Shaping a nanobody against a STAS/SEC14 domain

Our target is a STAS/SEC14 domain-containing protein from Cytophagales. The site combines a largely hydrophobic helical surface, a short stretch of strand and loops bearing charged residues.

The target sequence is: MTVLKRTSGINFVKIEHCKNTNTVITKWQGYCPHDNIMEGMQAGLTVLKSSKAKRWIMDTEMMEGSLSDSLSWLIKIWLPAARYAGLETMAFVTSRNIFTELSTKEYAIKSNKTGNEHFLSLEDAKRWIVKQ

The starting nanobody is: QVQLQESGGGLVQAGGSLRLSCAASEHISGIKAVGWFRQAPGKEREFVAAIRWIGGSTYYADSVKGRFTISRDNAKRTQYLQMSSLKPEDTAVYYCAALDVNFFIFFKEVYNYWGQGTQVTVSS

Numbering runs sequentially along each chain, without an antibody scheme. Every structure, and every verdict on binding, is computed rather than measured. Each design changes the best binder so far, which I'll call the incumbent.

We begin with histidine in place of Lys32 in CDR1 and tryptophan in place of Phe106 in CDR3. Here the pair sharply lowers predicted binding. Lys32 forms a salt bridge with target Glu88, and Phe106 lies along the target's 112–115 loop. The variant cannot be placed reliably, so its contacts can't tell us which change matters.

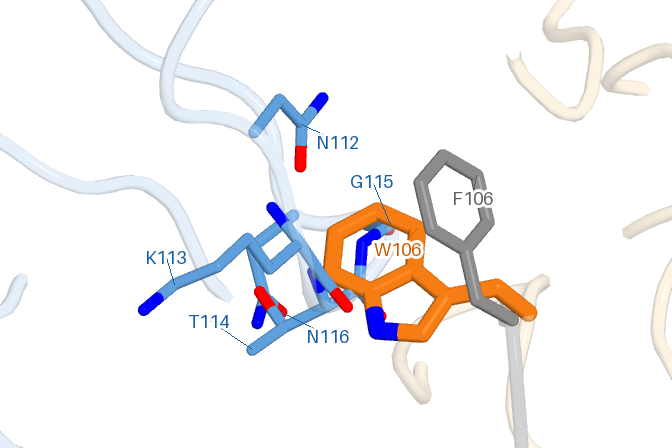
Tryptophan (orange) in place of Phe106 (gray), overlaid on the incumbent's pose beside target residues 112–116 (blue). In every panel, a dashed line is a polar contact in that particular model; the text follows the consensus of the predictions, so the two can differ.

Now take serine in place of Asn102 and valine in place of Phe107, both in CDR3. I'd call this neutral for predicted binding. Serine keeps the backbone hydrogen bond to target Glu88, and valine still meets target Ile75 and Thr114, which may explain the tolerance. We keep the incumbent.

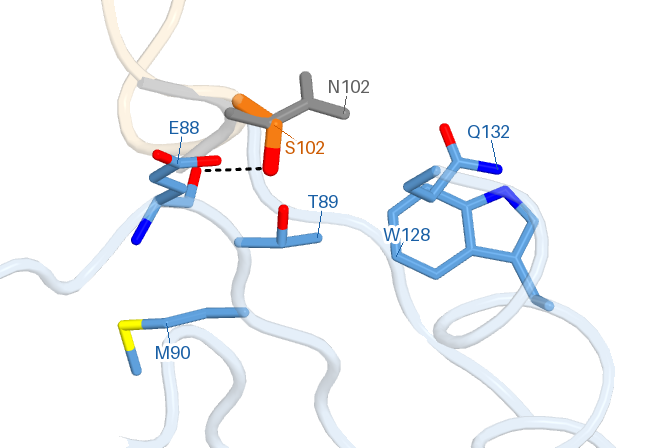
Serine in place of Asn102, near target Glu88, Thr89 and Met90.

Next, histidine in place of Lys32 and tryptophan in place of Phe106 return, with glutamine in place of CDR3's Asn112. Modeling suggests a large loss of affinity. The binder's Asn112 normally hydrogen-bonds to target Arg83. Again no dependable pose emerges, and glutamine does not rescue the pair.

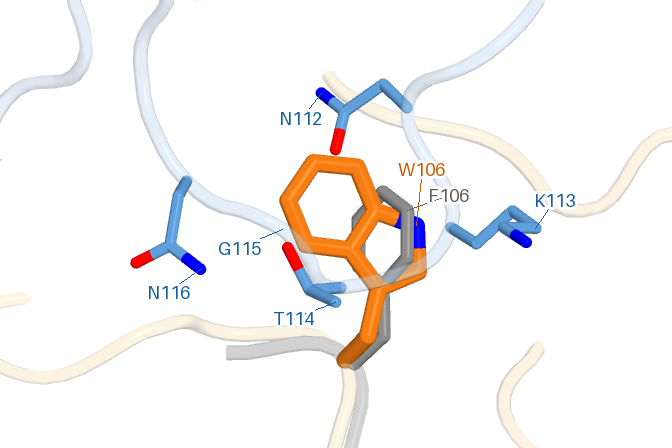
Tryptophan in place of Phe106, overlaid on the incumbent's pose along target residues 112–116.

Consider valine in place of Ile54 in CDR2 and alanine in place of Val110 in CDR3. According to the prediction, this variant binds better than the incumbent. Valine only grazes target Gln132, where isoleucine packed. Alanine gives up target Leu79 but keeps the backbone hydrogen bond to Arg83, while binder Phe104 trades target Leu79 and Thr114 for Leu74. Smaller side chains may let the loops settle differently. Both changes carry forward.

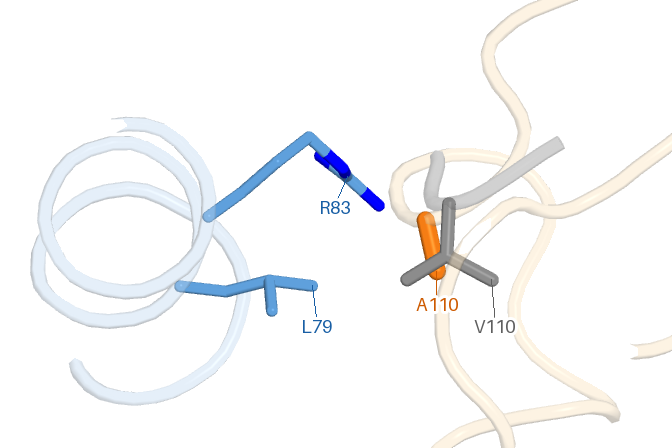
Alanine in place of Val110, beside target Leu79 and Arg83.

Within CDR3, we try valine in place of Ile105, aspartate in place of Glu109 and isoleucine in place of Ala110. Under these changes, predicted binding is far worse. The shortened residues 105 and 109 nearly lose target Gly115 and Ile75, respectively. Ile110 reaches target Leu79 but drops the bond to Arg83, and the binder shifts. Lost reach and added bulk could both contribute.

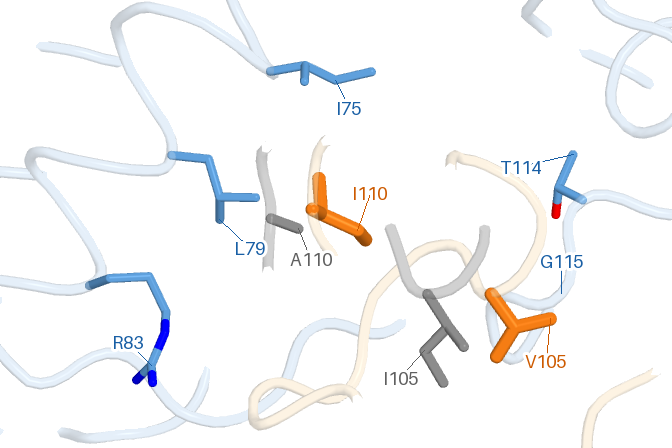
Isoleucine in place of Ala110 and valine in place of Ile105, with target Leu79, Arg83 and Gly115.

Next come threonine in place of Ala33, tyrosine in place of Phe107 and valine in place of Ala110. Here the changes lower computed binding. Position 33 in CDR1 makes no lasting contact either way, tyrosine keeps target Ile75 and Thr114, and valine regains Leu79. However, binder residues 105 and 106 lose their backbone hydrogen bonds to target Thr114, a possible cost.

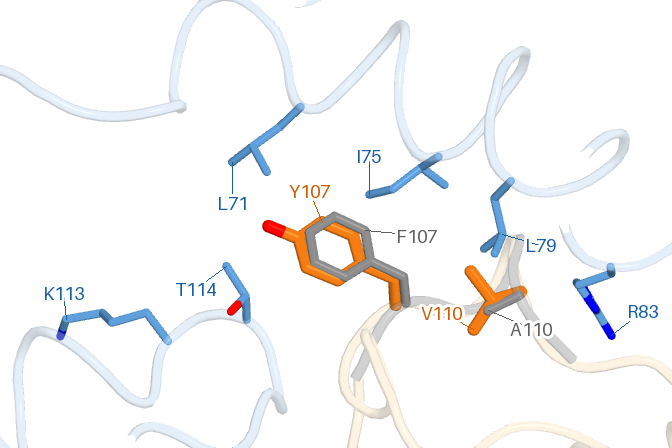
Tyrosine in place of Phe107 and valine in place of Ala110, with target Ile75, Leu79 and Thr114.

Suppose we put methionine in place of Arg52, isoleucine in place of Phe104 and glutamate in place of Phe106. I'd call that a heavy loser for predicted binding. Arg52, in CDR2, pairs with target Glu117, Phe104 rests on target Leu74 and Ile75, and Phe106 covers the target's 112–115 loop. Removing a positive charge and two rings plausibly undermines all three patches, though there is no trustworthy pose to check.

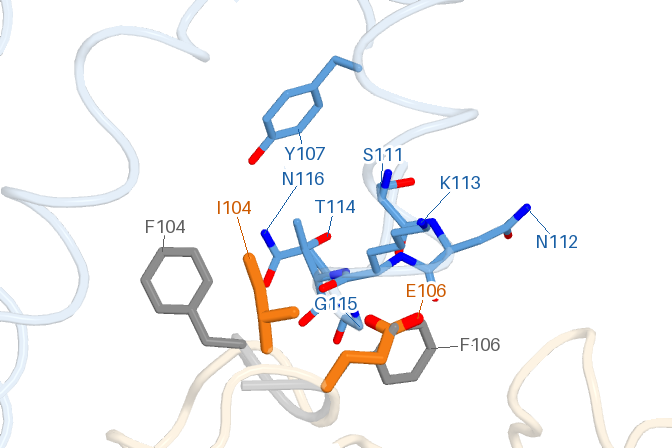
Isoleucine in place of Phe104 and glutamate in place of Phe106, overlaid on the incumbent's pose near target residues 111–116.

Now we put serine in place of Leu99, early in CDR3. Modeling suggests the binder gains affinity. Leucine only brushes target Arg83, and serine has no stable contact, so the effect looks indirect. Binder Phe103 and Phe104 both pick up target Trp78, although Ala110 loses its bond to target Arg83. Perhaps a small residue here lets the rings seat better. Ser99 carries forward.

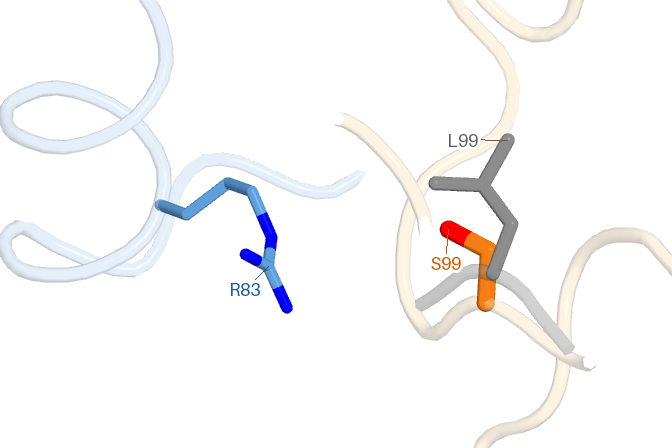
Serine in place of Leu99, near target Arg83.

Take tyrosine in place of Arg52, leucine in place of Phe103 and arginine in place of Phe104. According to the prediction, this variant binds far worse than the incumbent. The two phenylalanines share a hydrophobic patch including target Trp78, Leu79 and Met90. Burying arginine there would probably be costly, as would losing the salt bridge to target Glu117, but the variant's placement is too uncertain to say.

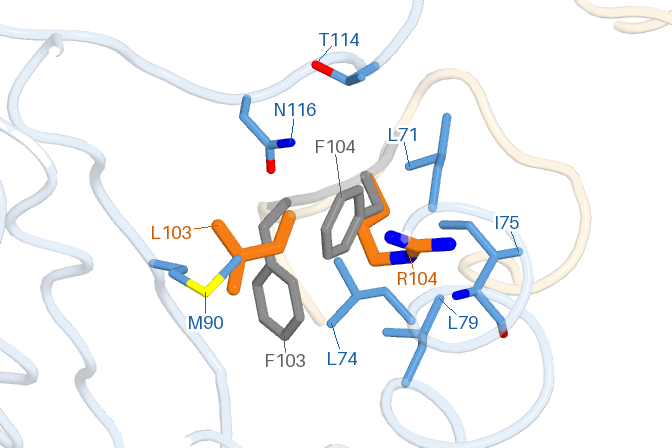
Arginine in place of Phe104 and leucine in place of Phe103, overlaid on the incumbent's pose by target Ile75, Leu79 and Met90.

What about tryptophan in place of Phe106 alone? Under this change, predicted binding is essentially unaffected. The larger ring still covers target Asn112, Lys113 and Thr114, while giving up Gly115. That casts suspicion on His32 in the earlier pairing, although the surrounding binder has since changed. The incumbent stays.

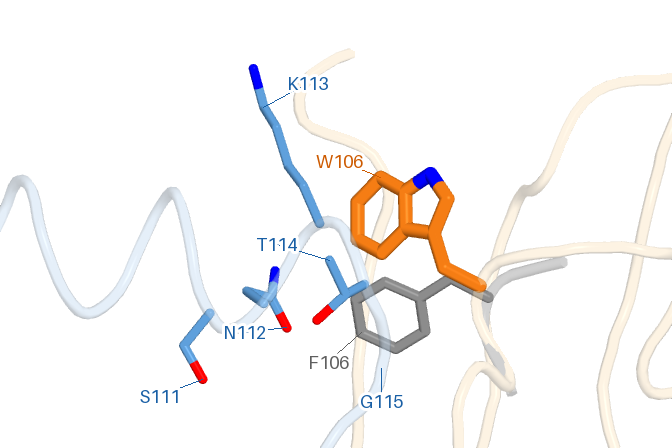
Tryptophan in place of Phe106, beside target Asn112, Lys113 and Thr114.

Next we put methionine in place of Phe103 and tryptophan in place of Ile105. Here the pair lowers modeled binding. Tryptophan preserves the backbone bonds to target Thr114 and Gly115. Methionine holds target Leu79, Leu87 and Met90 but loses Trp78, Glu88 and Thr89. I suspect a flexible chain fills this space less well than a flat ring, though the changes aren't separated.

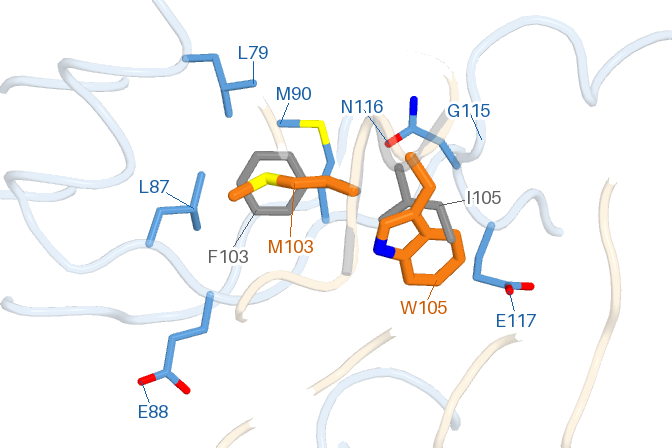
Methionine in place of Phe103 and tryptophan in place of Ile105, with target Leu79, Met90 and Gly115.

Over in CDR2, we try phenylalanine in place of Tyr59. I'd call it neutral for predicted binding. Removing the hydroxyl removes a hydrogen bond to target Glu117, leaving the ring just skimming the surface. That bond seems dispensable, perhaps because binder Arg52 also engages the glutamate. The change is not kept.

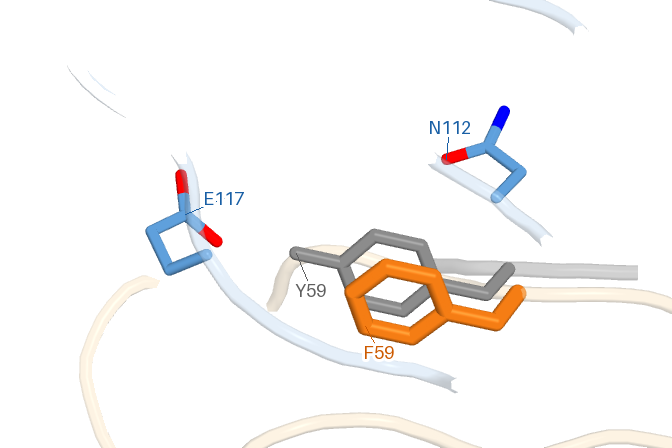
Phenylalanine in place of Tyr59, near target Asn112 and Glu117.

Now consider glutamine in place of the binder's Asn112, by itself. Modeling suggests the binder retains its affinity. The longer amide loses the hydrogen bond to target Arg83 but still lies against that side chain, which appears sufficient. The incumbent stands.

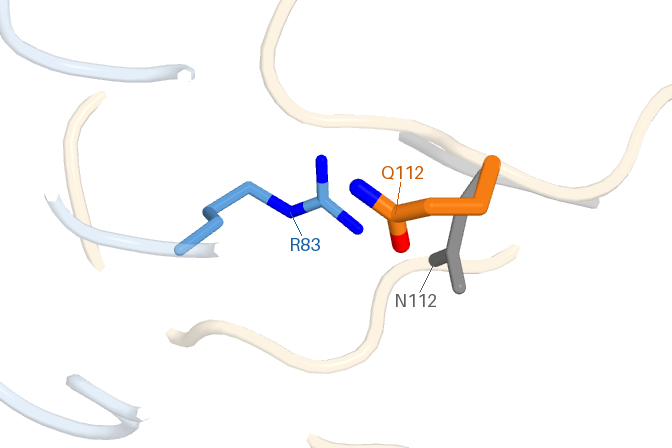
Glutamine in place of binder Asn112, beside target Arg83.

We next combine leucine in place of Ser99, glycine in place of Phe104 and valine in place of Ala110. The prediction has this variant binding far worse than the incumbent. Phe104 spans from the target's helix to its Asn116 loop, whereas glycine holds nothing. Leu99 makes no steady contact, and Val110 regains target Leu79. The binder shifts, and Lys32 loses its salt bridge. The missing ring is my main suspect, but the two reversions may contribute.

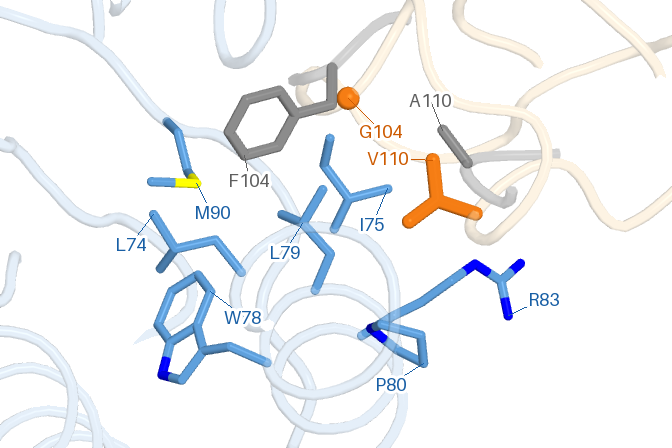
Glycine in place of Phe104 and valine in place of Ala110, with target Leu74, Ile75, Trp78 and Leu79.

Then come valine in place of Tyr59, tryptophan in place of Phe106 and glutamine in place of binder Asn112. Under these changes, predicted binding is better. Val59 exchanges the hydrogen bond to target Glu117 for packing against target Asn112 and Gly115. Binder Ser57 takes up that glutamate, and the backbone of binder Tyr60 bonds to target Asn112. Trp106 stays on the same target loop, and Gln112 against target Arg83. Those two changes were neutral alone, so valine, or the combination, may let CDR2 fit more closely. All three carry forward.

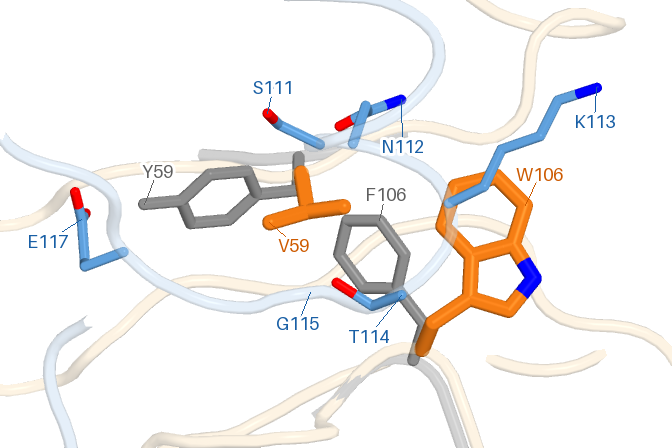
Tryptophan in place of Phe106 and valine in place of Tyr59, with target residues 111–115 and Glu117.

Now try aspartate in place of Phe103. Here one change drastically lowers predicted binding. The ring normally nestles among target Trp78, Leu79, Leu87 and Met90, and the variant yields no credible pose. A short, charged side chain would presumably leave that space unfilled while paying to shed its water.

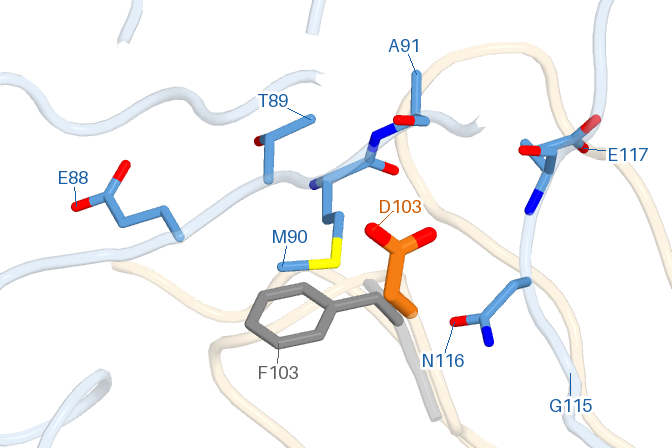
Aspartate in place of Phe103, overlaid on the incumbent's pose near target Glu88, Thr89 and Met90.

Consider serine in place of Arg52. I'd call it a loser for predicted binding. Arginine forms a salt bridge with target Glu117 and a hydrogen bond to the backbone of Gly115, while serine scarcely reaches the glutamate. Binder Asp62 also loses its salt bridge to target Lys113. Both length and charge seem useful at position 52.

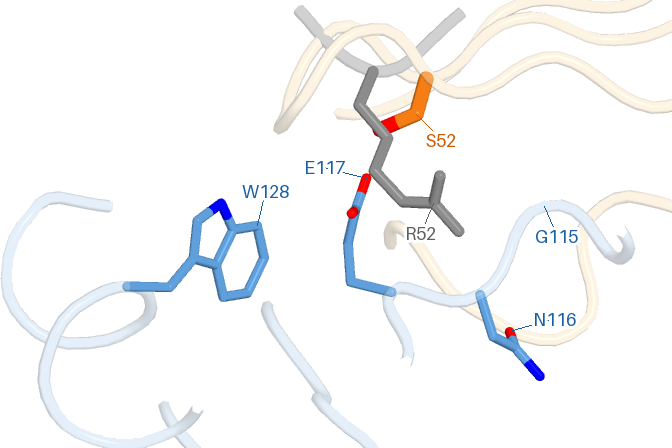
Serine in place of Arg52, near target Gly115 and Glu117.

Take histidine in place of Lys32 with isoleucine in place of Phe107. Modeling suggests the binder loses much of its affinity. Histidine offers target Glu88 a hydrogen bond instead of a salt bridge. Isoleucine keeps target Ile75 but loses Leu71 and Thr114, and binder Phe104 slips off target Leu74 and Ile75. Weaker charge pairing, poorer packing or both could be responsible.

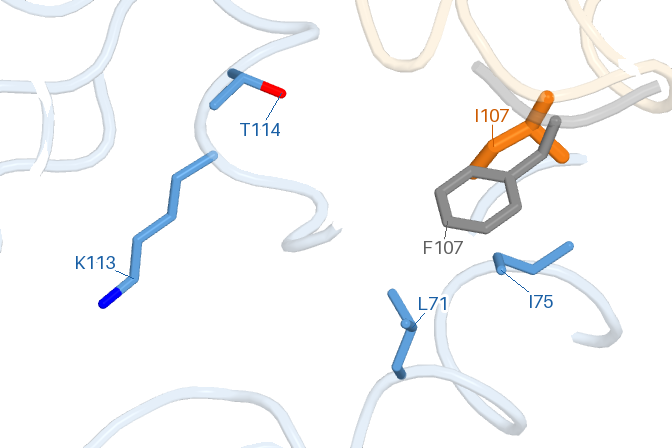
Isoleucine in place of Phe107, with target Leu71, Ile75 and Thr114.

The best design overall therefore carries Val54, Val59, Ser99, Trp106, Ala110 and Gln112. It is predicted to bind far better than the starting nanobody, with a confidently modeled interface.

Its sequence is: QVQLQESGGGLVQAGGSLRLSCAASEHISGIKAVGWFRQAPGKEREFVAAIRWVGGSTVYADSVKGRFTISRDNAKRTQYLQMSSLKPEDTAVYYCAASDVNFFIWFKEAYQYWGQGTQVTVSS

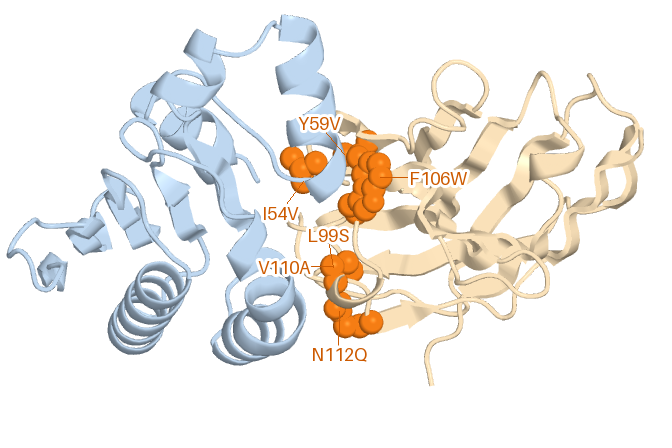
The whole final complex, with the target pale blue, the binder pale orange and side chains that differ from the start as orange spheres.

So what does this target want? The predictions favor an aromatic core in CDR3, with binder Phe103 between the target's helix and strand, and Phe104 against target Leu74, Ile75 and Trp78. Every design that replaces either ring fares worse, although only position 103 is changed alone. Binder position 106 accepts phenylalanine or tryptophan along the target's loop. Phenylalanine is the safest choice at 107, though valine is tolerated in one pairing.

Around that core, the predictions favor long, positive side chains facing the target's glutamates: Arg52 for Glu117 and, less certainly, Lys32 for Glu88. Binder Asp100 pairs with target Arg83, but is never varied. Smaller residues suit the supporting positions, with serine at 99 and, as parts of combinations, valine at 54 and 59 and alanine at 110. What the predictions argue against is putting charge into the hydrophobic patch, stripping out the central rings, or giving up the salt bridges on either side.